User: The target is succinoglycan biosynthesis protein ExoI from Xaviernesmea oryzae.

Target sequence: MHRSVARLLLLSTTLLTEGGQSFSIAHAAAANFDIPQSGLTILTGDSWRIGEQVFRLYGVQSCLRGTAYTDRAGKQQDCGAVSAAVLAAILRDTKPRCSPVAQISRPSSTPLTIIVVCAAHVGSETLDLGSIIITQGFGFAAMNGHGRPVYAPYLAQEMLAQQARAGLWAFPDVPQPNLDAAQ

Starting nanobody, numbered sequentially along the chain: QVKLEESGGGLVQAGGSLRLSCAASERTSGSLLSAWFRQAPGAEREFVAVIDYDLGSTYYADSVKGRFTISRDNAKVTVYLQMNNLKREDTAVYFCAVLVFSKGGILRIGQVYWGQGTQVTVSS

Modelled complex:
């Protein structure tokens, strides 16, 4: 059976006014979808674009482009760029299937951002993609504006990655995202 | 310095129950969450359960869901893990950990404190 790429269908009821157009946007629940191998643009260590549609992992926050850590050779590395490259490799290798769980719509911005939870294929098993990224040490648990985790299990898994010195946690100056990166 | 001490481990037959405790040496102002982890022989340490201090929300690994219950006292000094219907696969060293906010600001996370572990052995 062929799996269709799921899309968010926007149904509009439009009232035309004066010299411009006004849109009323009705949001429909998007179906589960596979991340495609082509037409995919990695934006950050926790987000990507397919066409004009932006997706972001639920409860995960990557370090930002332009923030740095010092590698074992004493060289500064761009933490955001490293995180994006790791996300690209994981998406390629595990070919996740994603479920939309929320969306962010802002009147002054397009496109919509769809928040997703993704199941990664690792050997014969299916594992949560957010958990893979965090336990491997290439992502952080996202925090809300009140300093609490968006998803408490991801923060517990981050504590485990830190204990193991996994991924970016191997570097003492890893630039952890601040609360201003909250979801 | 906060010190965590686990207790309540031991030998138990399959199908049995144990209650683990994790006592903090002092009350931690600004505790964010407490969690239990375990490490079986030859395996990596894995997540078991977590409780969010403010909301009291609890979350569990799939392998223990419905059998284990994480809880805490109202003074936020002790966290517990009630383990029911124990299986041989539950044999491990169990670790507690507590995350507190960093002092003096709005930072993503603060200090993590780890216990030294308590052995749980499930015999058939």

Advisor: Every structure and binding outcome here comes from computation rather than experiment.

User: Is L33A/D52N predicted to improve binding?

Advisor: No, it is a large predicted regression, with no reliable bound arrangement. In the parent sequence, L33 in CDR1 rests against target L155 and M159, while D52 in CDR2 grazes target R148. Lost hydrophobic bulk or lost negative charge could be responsible.

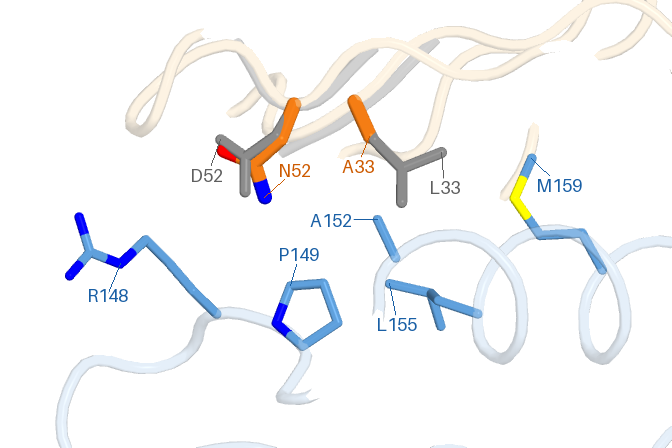
L33A/D52N overlaid on the parent's pose near target R148, L155 and M159, with old side chains gray, new ones orange and target residues blue. Here and below, any dashes link polar atoms that lie close in one sampled model; the text follows the consensus of the predictions, so the two can differ.

User: Sort V112N in CDR3 into a bin: predicted stronger binder, weaker binder, or no change.

Advisor: Stronger binder, as modelled. Asparagine keeps valine's contact with target M159 and adds a hydrogen bond to target Q162. That bond plausibly explains the gain, although binder R108 loses touch with target P177. This variant becomes the parent sequence.

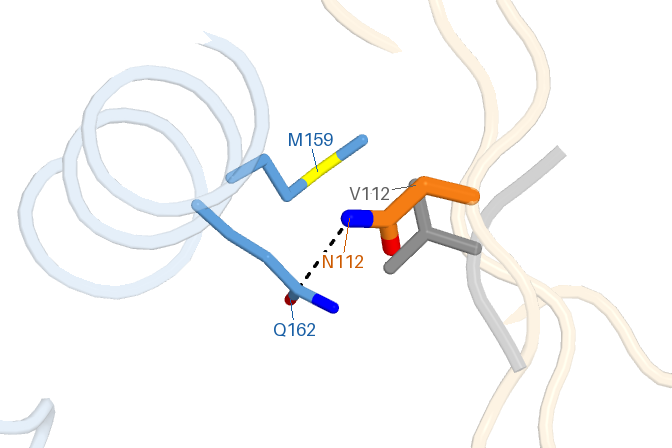
V112N beside target M159 and Q162.

User: Would G104M be expected to tighten or loosen the grip?

Advisor: Loosen it greatly, in the prediction, leaving no trustworthy pose. Binder G104 has no consistent target contact, so the interface doesn't explain this. CDR3 may need a backbone shape that glycine adopts easily.

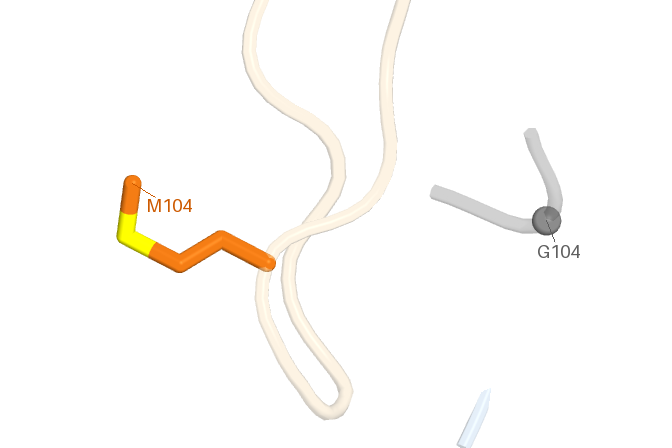
G104M overlaid on the parent's pose, with no target residue close enough to draw.

User: Will V50F/L107P let the binder engage more strongly?

Advisor: No, predicted engagement is far weaker, and the binder cannot be placed with confidence. V50 in CDR2 normally nestles against target A152, P153 and A156, while L107 in CDR3 skims target G147. Phenylalanine may be too bulky for that helical surface, or proline may distort the loop.

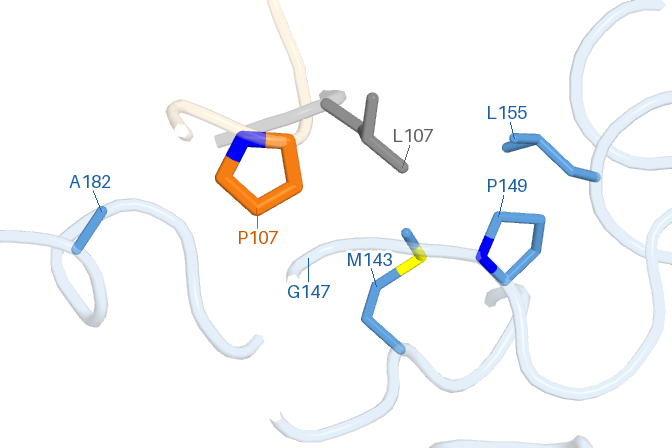
L107P overlaid on the parent's pose near target M143, G147 and P149.

User: Would L32I/I106G/L107Q be preferred over the parent sequence?

Advisor: Yes, it is predicted to bind better and is carried forward. The light contacts of binder position 32 move from target R148 to M143, G147 and L155. In CDR3, position 106 trades target L179 for N178 and Q183, and position 107 trades G147 for N178 and L179, all faint contacts.

Binder D54 now meets target R148 and binder R108 regains P177, while binder D52 loses a salt bridge to R148 and W114 leaves L160. The loops may settle more favorably, but no single edit can take the credit.

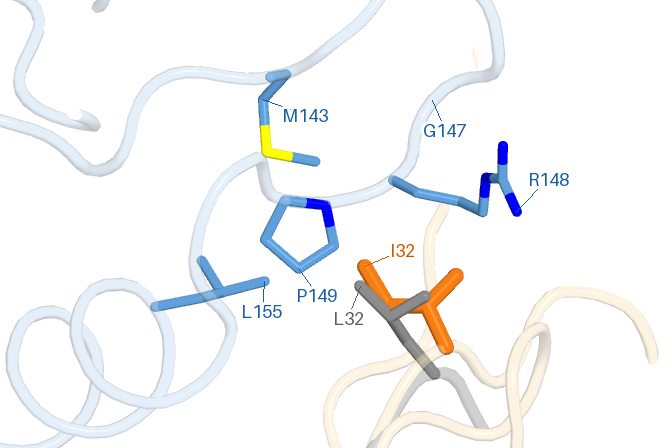
L32I near target M143, G147, R148 and L155.

User: What happens to predicted binding with L33K?

Advisor: It gets much weaker, and the binder shifts. Lysine keeps leucine's contact with target L155 and adds a hydrogen bond to the backbone of target G147, but binder V50 comes away from target A152, P153 and A156. New contacts from binder F37 and N112 don't compensate. A charge probably fits poorly in this hydrophobic patch.

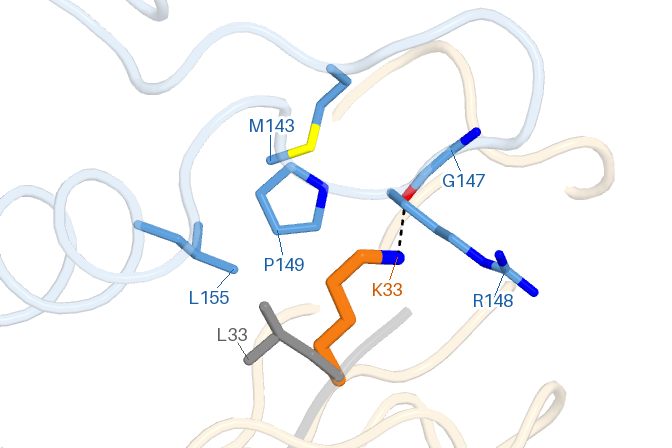
L33K near target G147 and L155, with the parent overlaid on the new pose.

User: Does L33I/N112I represent a predicted improvement?

Advisor: Yes, an improvement in the model, and it becomes the parent sequence. Where L33 touched only target L155, I33 also reaches A156 and M159. I112 stays against target M159 but gives up the hydrogen bond to Q162. Binder S31 gains a backbone hydrogen bond to target R148 and binder I109 meets L155, while binder D54 loses a salt bridge to R148. Fuller hydrophobic coverage of the helix may outweigh the lost polar bonds, though the edits aren't separated.

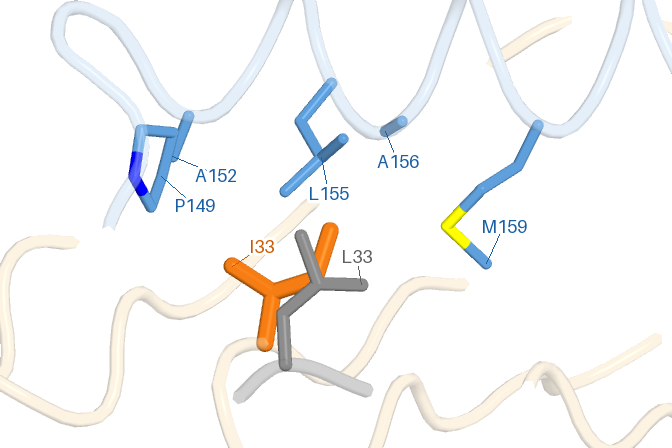
L33I beside target L155, A156 and M159.

User: Which bin for S31D/I32Y in CDR1: stronger, weaker, or no change?

Advisor: A much weaker predicted binder. D31 forms a salt bridge with target R148 in place of serine's backbone hydrogen bond, and binder D52 bridges to it too. However, Y32 keeps none of isoleucine's light contacts with target G147, R148, P149 and L155. Binder I33 also loses M159, D52 loses A152, and R108 no longer lies against Q176. Extra salt bridges apparently cannot offset the disturbed packing.

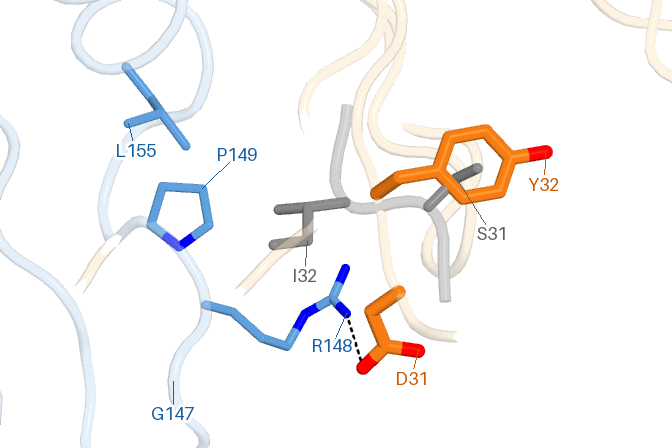
S31D/I32Y near target G147, R148, P149 and L155.

User: Would S31D/Y53F/A97G tighten or loosen the modelled grip?

Advisor: Neither, likely, so the parent sequence stays. D31 keeps the backbone hydrogen bond to target R148, which needs no particular side chain. Position 53 in CDR2 still only brushes R148, and position 97 in CDR3 remains marginal to target M159. Since S31D is tolerated here, I32Y is the likelier cause of the previous trial's drop.

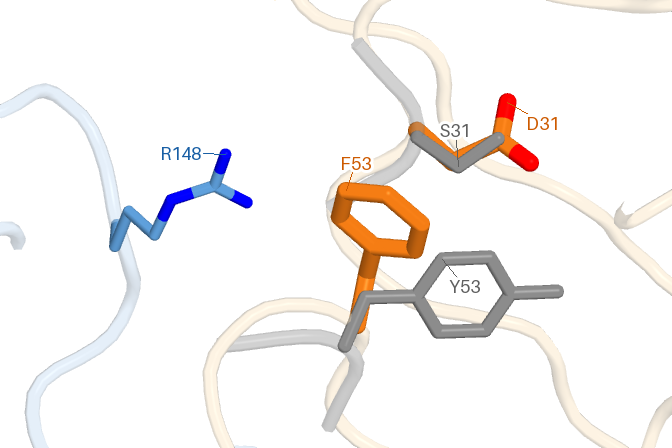
S31D and Y53F beside target R148.

User: Will V50F/L99F/I112W engage the target more strongly?

Advisor: No, far less strongly in the prediction, and the pose moves. W112 extends beyond target M159 to L155, E158 and Q162, hydrogen bonding to E158. But F50 retains only target A152, losing P153 and A156, and position 99 in CDR3 leaves target L155 and M159 for M143. Binder I33 loses A156 and M159 as well. Together, the large rings seem to push the binder out of its close fit.

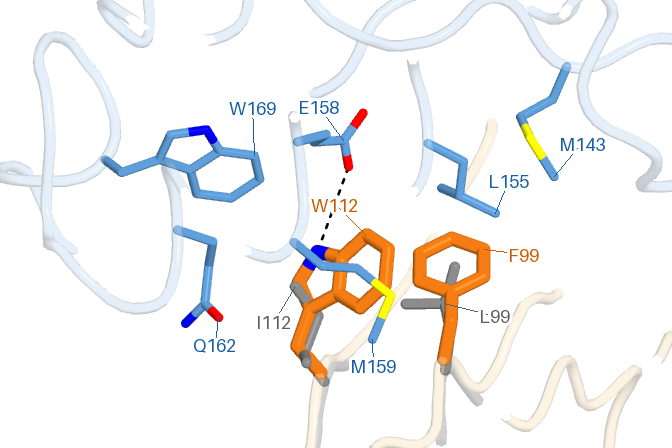
I112W and L99F near target M143, L155, E158 and M159, with the parent overlaid on the new pose.

User: Would D54F/I112V be preferred over the parent sequence?

Advisor: No, the parent is predicted to bind far better. Position 54 in CDR2 still touches target R148, and position 112 still touches M159. Elsewhere, binder D52 loses target A152, and binder I109 loses M143 and L155. Removing an acidic side chain beside an arginine could be costly, but this trial alone cannot assign the loss.

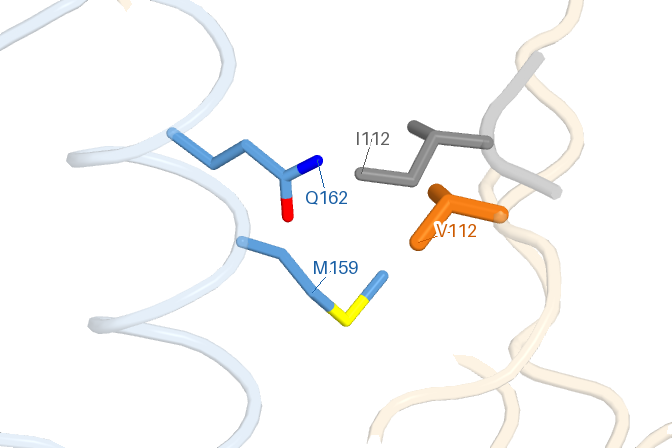
I112V near target M159 and Q162.

User: What happens if we go with I112F?

Advisor: Predicted binding gets weaker. Phenylalanine keeps isoleucine's contact with target M159 and adds Q162, so no lost contact explains the decline. A rigid ring may suit this spot less well than a compact side chain.

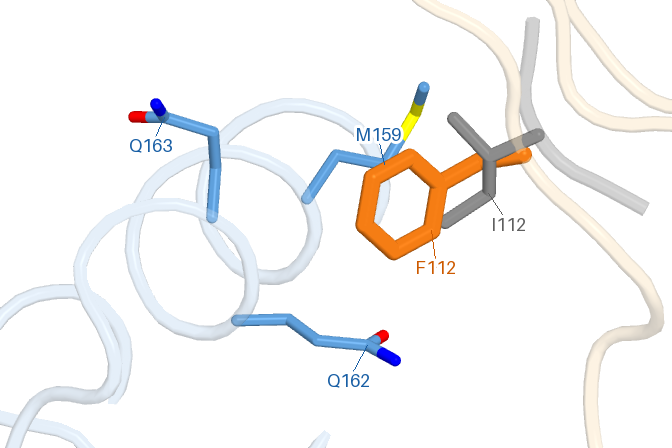
I112F beside target M159, Q162 and Q163.

User: Is D52P an improvement in predicted binding?

Advisor: No, a predicted regression. Aspartate sits against target A152, which proline hardly reaches. Binder D54 gains a salt bridge to target R148, but S31 loses its backbone bond there and I109 leaves target M143 and L155. Proline may reshape CDR2 enough to unsettle the neighboring loops.

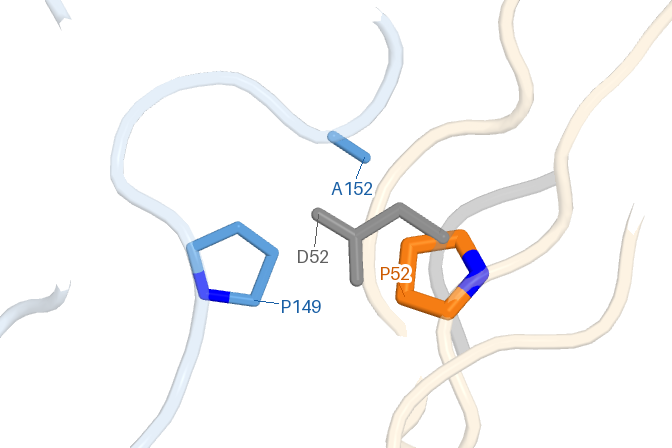
D52P near target P149 and A152.

User: Sort V50P/D52F: stronger binder, weaker binder, or no change.

Advisor: Much weaker, as computed, with no dependable bound structure. Both binder positions normally touch target A152, and V50 also covers P153 and A156. Proline could disrupt the strand while phenylalanine crowds the helix, and either might be enough.

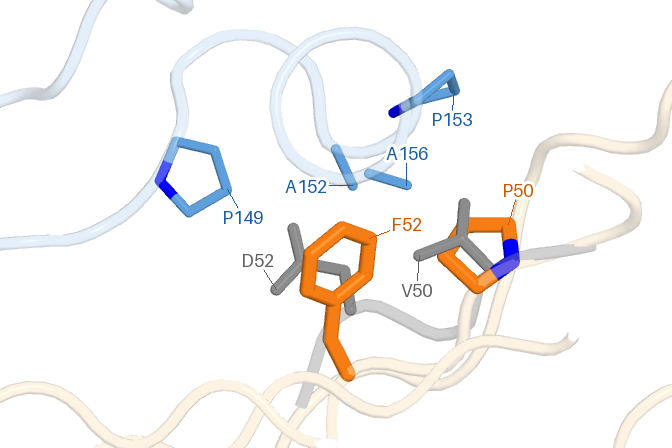
V50P/D52F overlaid on the parent's pose near target A152, P153 and A156.

User: Would I112V alone tighten or loosen the grip?

Advisor: Neither, according to the prediction, and the parent sequence stays. Valine preserves the contact with target M159, while binder F101 picks up target G147 and R148. Isoleucine's extra carbon seems dispensable, which points to D54F as the main liability in D54F/I112V.

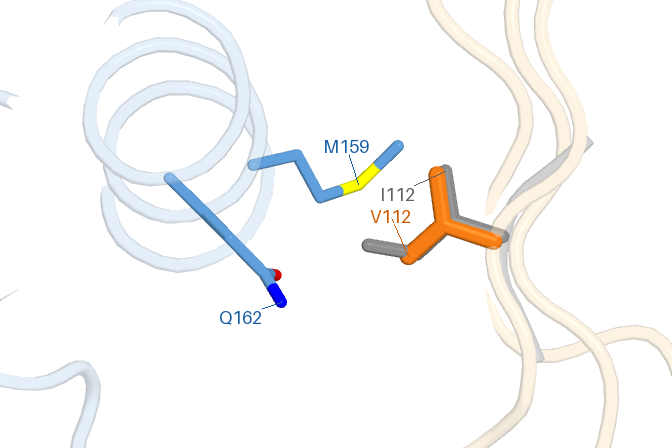
I112V near target M159 and Q162.

User: Will R108S in CDR3 let the binder engage more strongly?

Advisor: No, less strongly, as modelled. Arginine lies against target F140, Q176, P177 and L179, hydrogen bonds to Q176 and the A141 backbone, and forms a salt bridge with E158. Serine merely grazes target Q162, Q176 and L179. It presumably lacks the reach and charge for that network, and a new backbone bond from binder I109 to Q176 doesn't make up the difference.

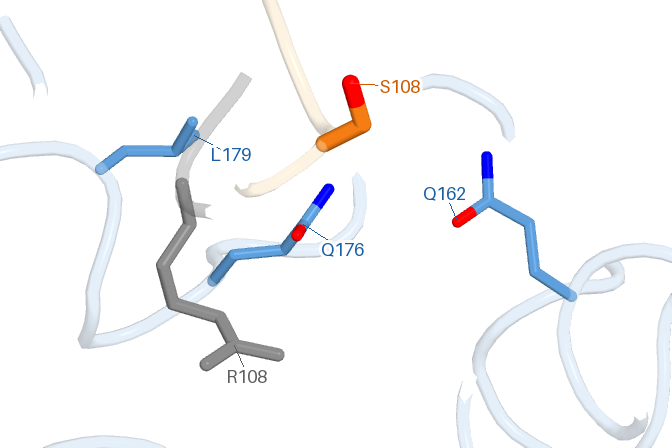
R108S near target Q162, Q176 and L179, with the parent overlaid on the new pose.

User: Would D54L/L99F/I112L be preferred over the parent sequence?

Advisor: No, the parent's predicted binding is far better. Each edited position keeps its target partners: R148 for 54, L155 and M159 for 99, and M159 for 112. Yet binder S31 loses its bond to R148, R108 stops lying against Q176, and I109 leaves M143. The lost charge at 54 or added bulk at 99 would fit earlier trials, but neither is isolated.

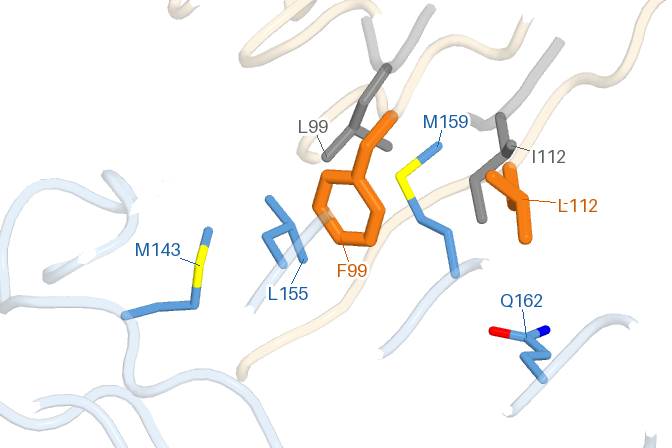
L99F and I112L near target M143, L155, M159 and Q162.

User: Which design comes out best, and what does this target want?

Advisor: The best is the L33I/N112I variant, which differs from the start by L32I/L33I/I106G/L107Q/V112I. It is predicted to bind far better than the start, with a confidently modelled interface.

Final sequence: QVKLEESGGGLVQAGGSLRLSCAASERTSGSIISAWFRQAPGAEREFVAVIDYDLGSTYYADSVKGRFTISRDNAKVTVYLQMNNLKREDTAVYFCAVLVFSKGGGQRIGQIYWGQGTQVTVSS

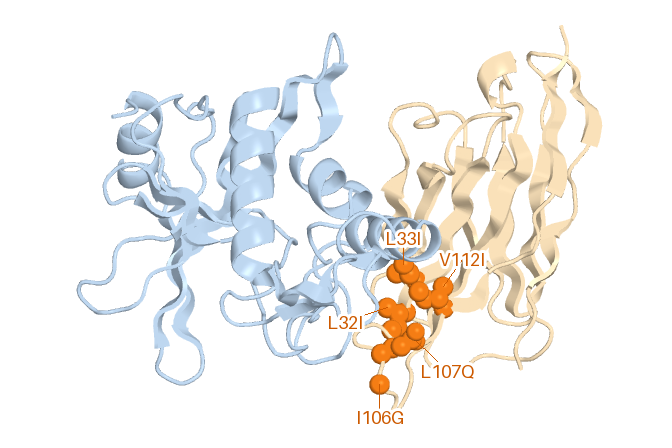
The whole final complex, with the target pale blue, the binder pale orange and side chains that differ from the start as orange spheres.

The predictions favor a close, mostly hydrophobic fit along the target helix from A152 to Q163. Binder V50 and Y59 cover the end around A152 and P153, and I33 and L99 cover L155 and M159, with I109 also on L155. Framework residues F37, R45, F47 and W114 line the stretch from A156 to Q163. Medium-sized aliphatic side chains appear best at 33, 50 and 99. Position 112 favors something compact against target M159: isoleucine and valine are comparable, and asparagine beats valine in the starting design.

Around that core, the predictions favor binder R108 reaching target E158, A141 and Q176, aspartates at binder 52 and 54 near target A152 and R148, and glycine at binder 104. They disfavor lysine at 33, proline at 52 and phenylalanine at 112, and, on evidence from combined edits only, aromatic rings at 32, 50, 54 and 99. An added hydrogen bond or salt bridge is not expected to help if it costs the fit against the helix.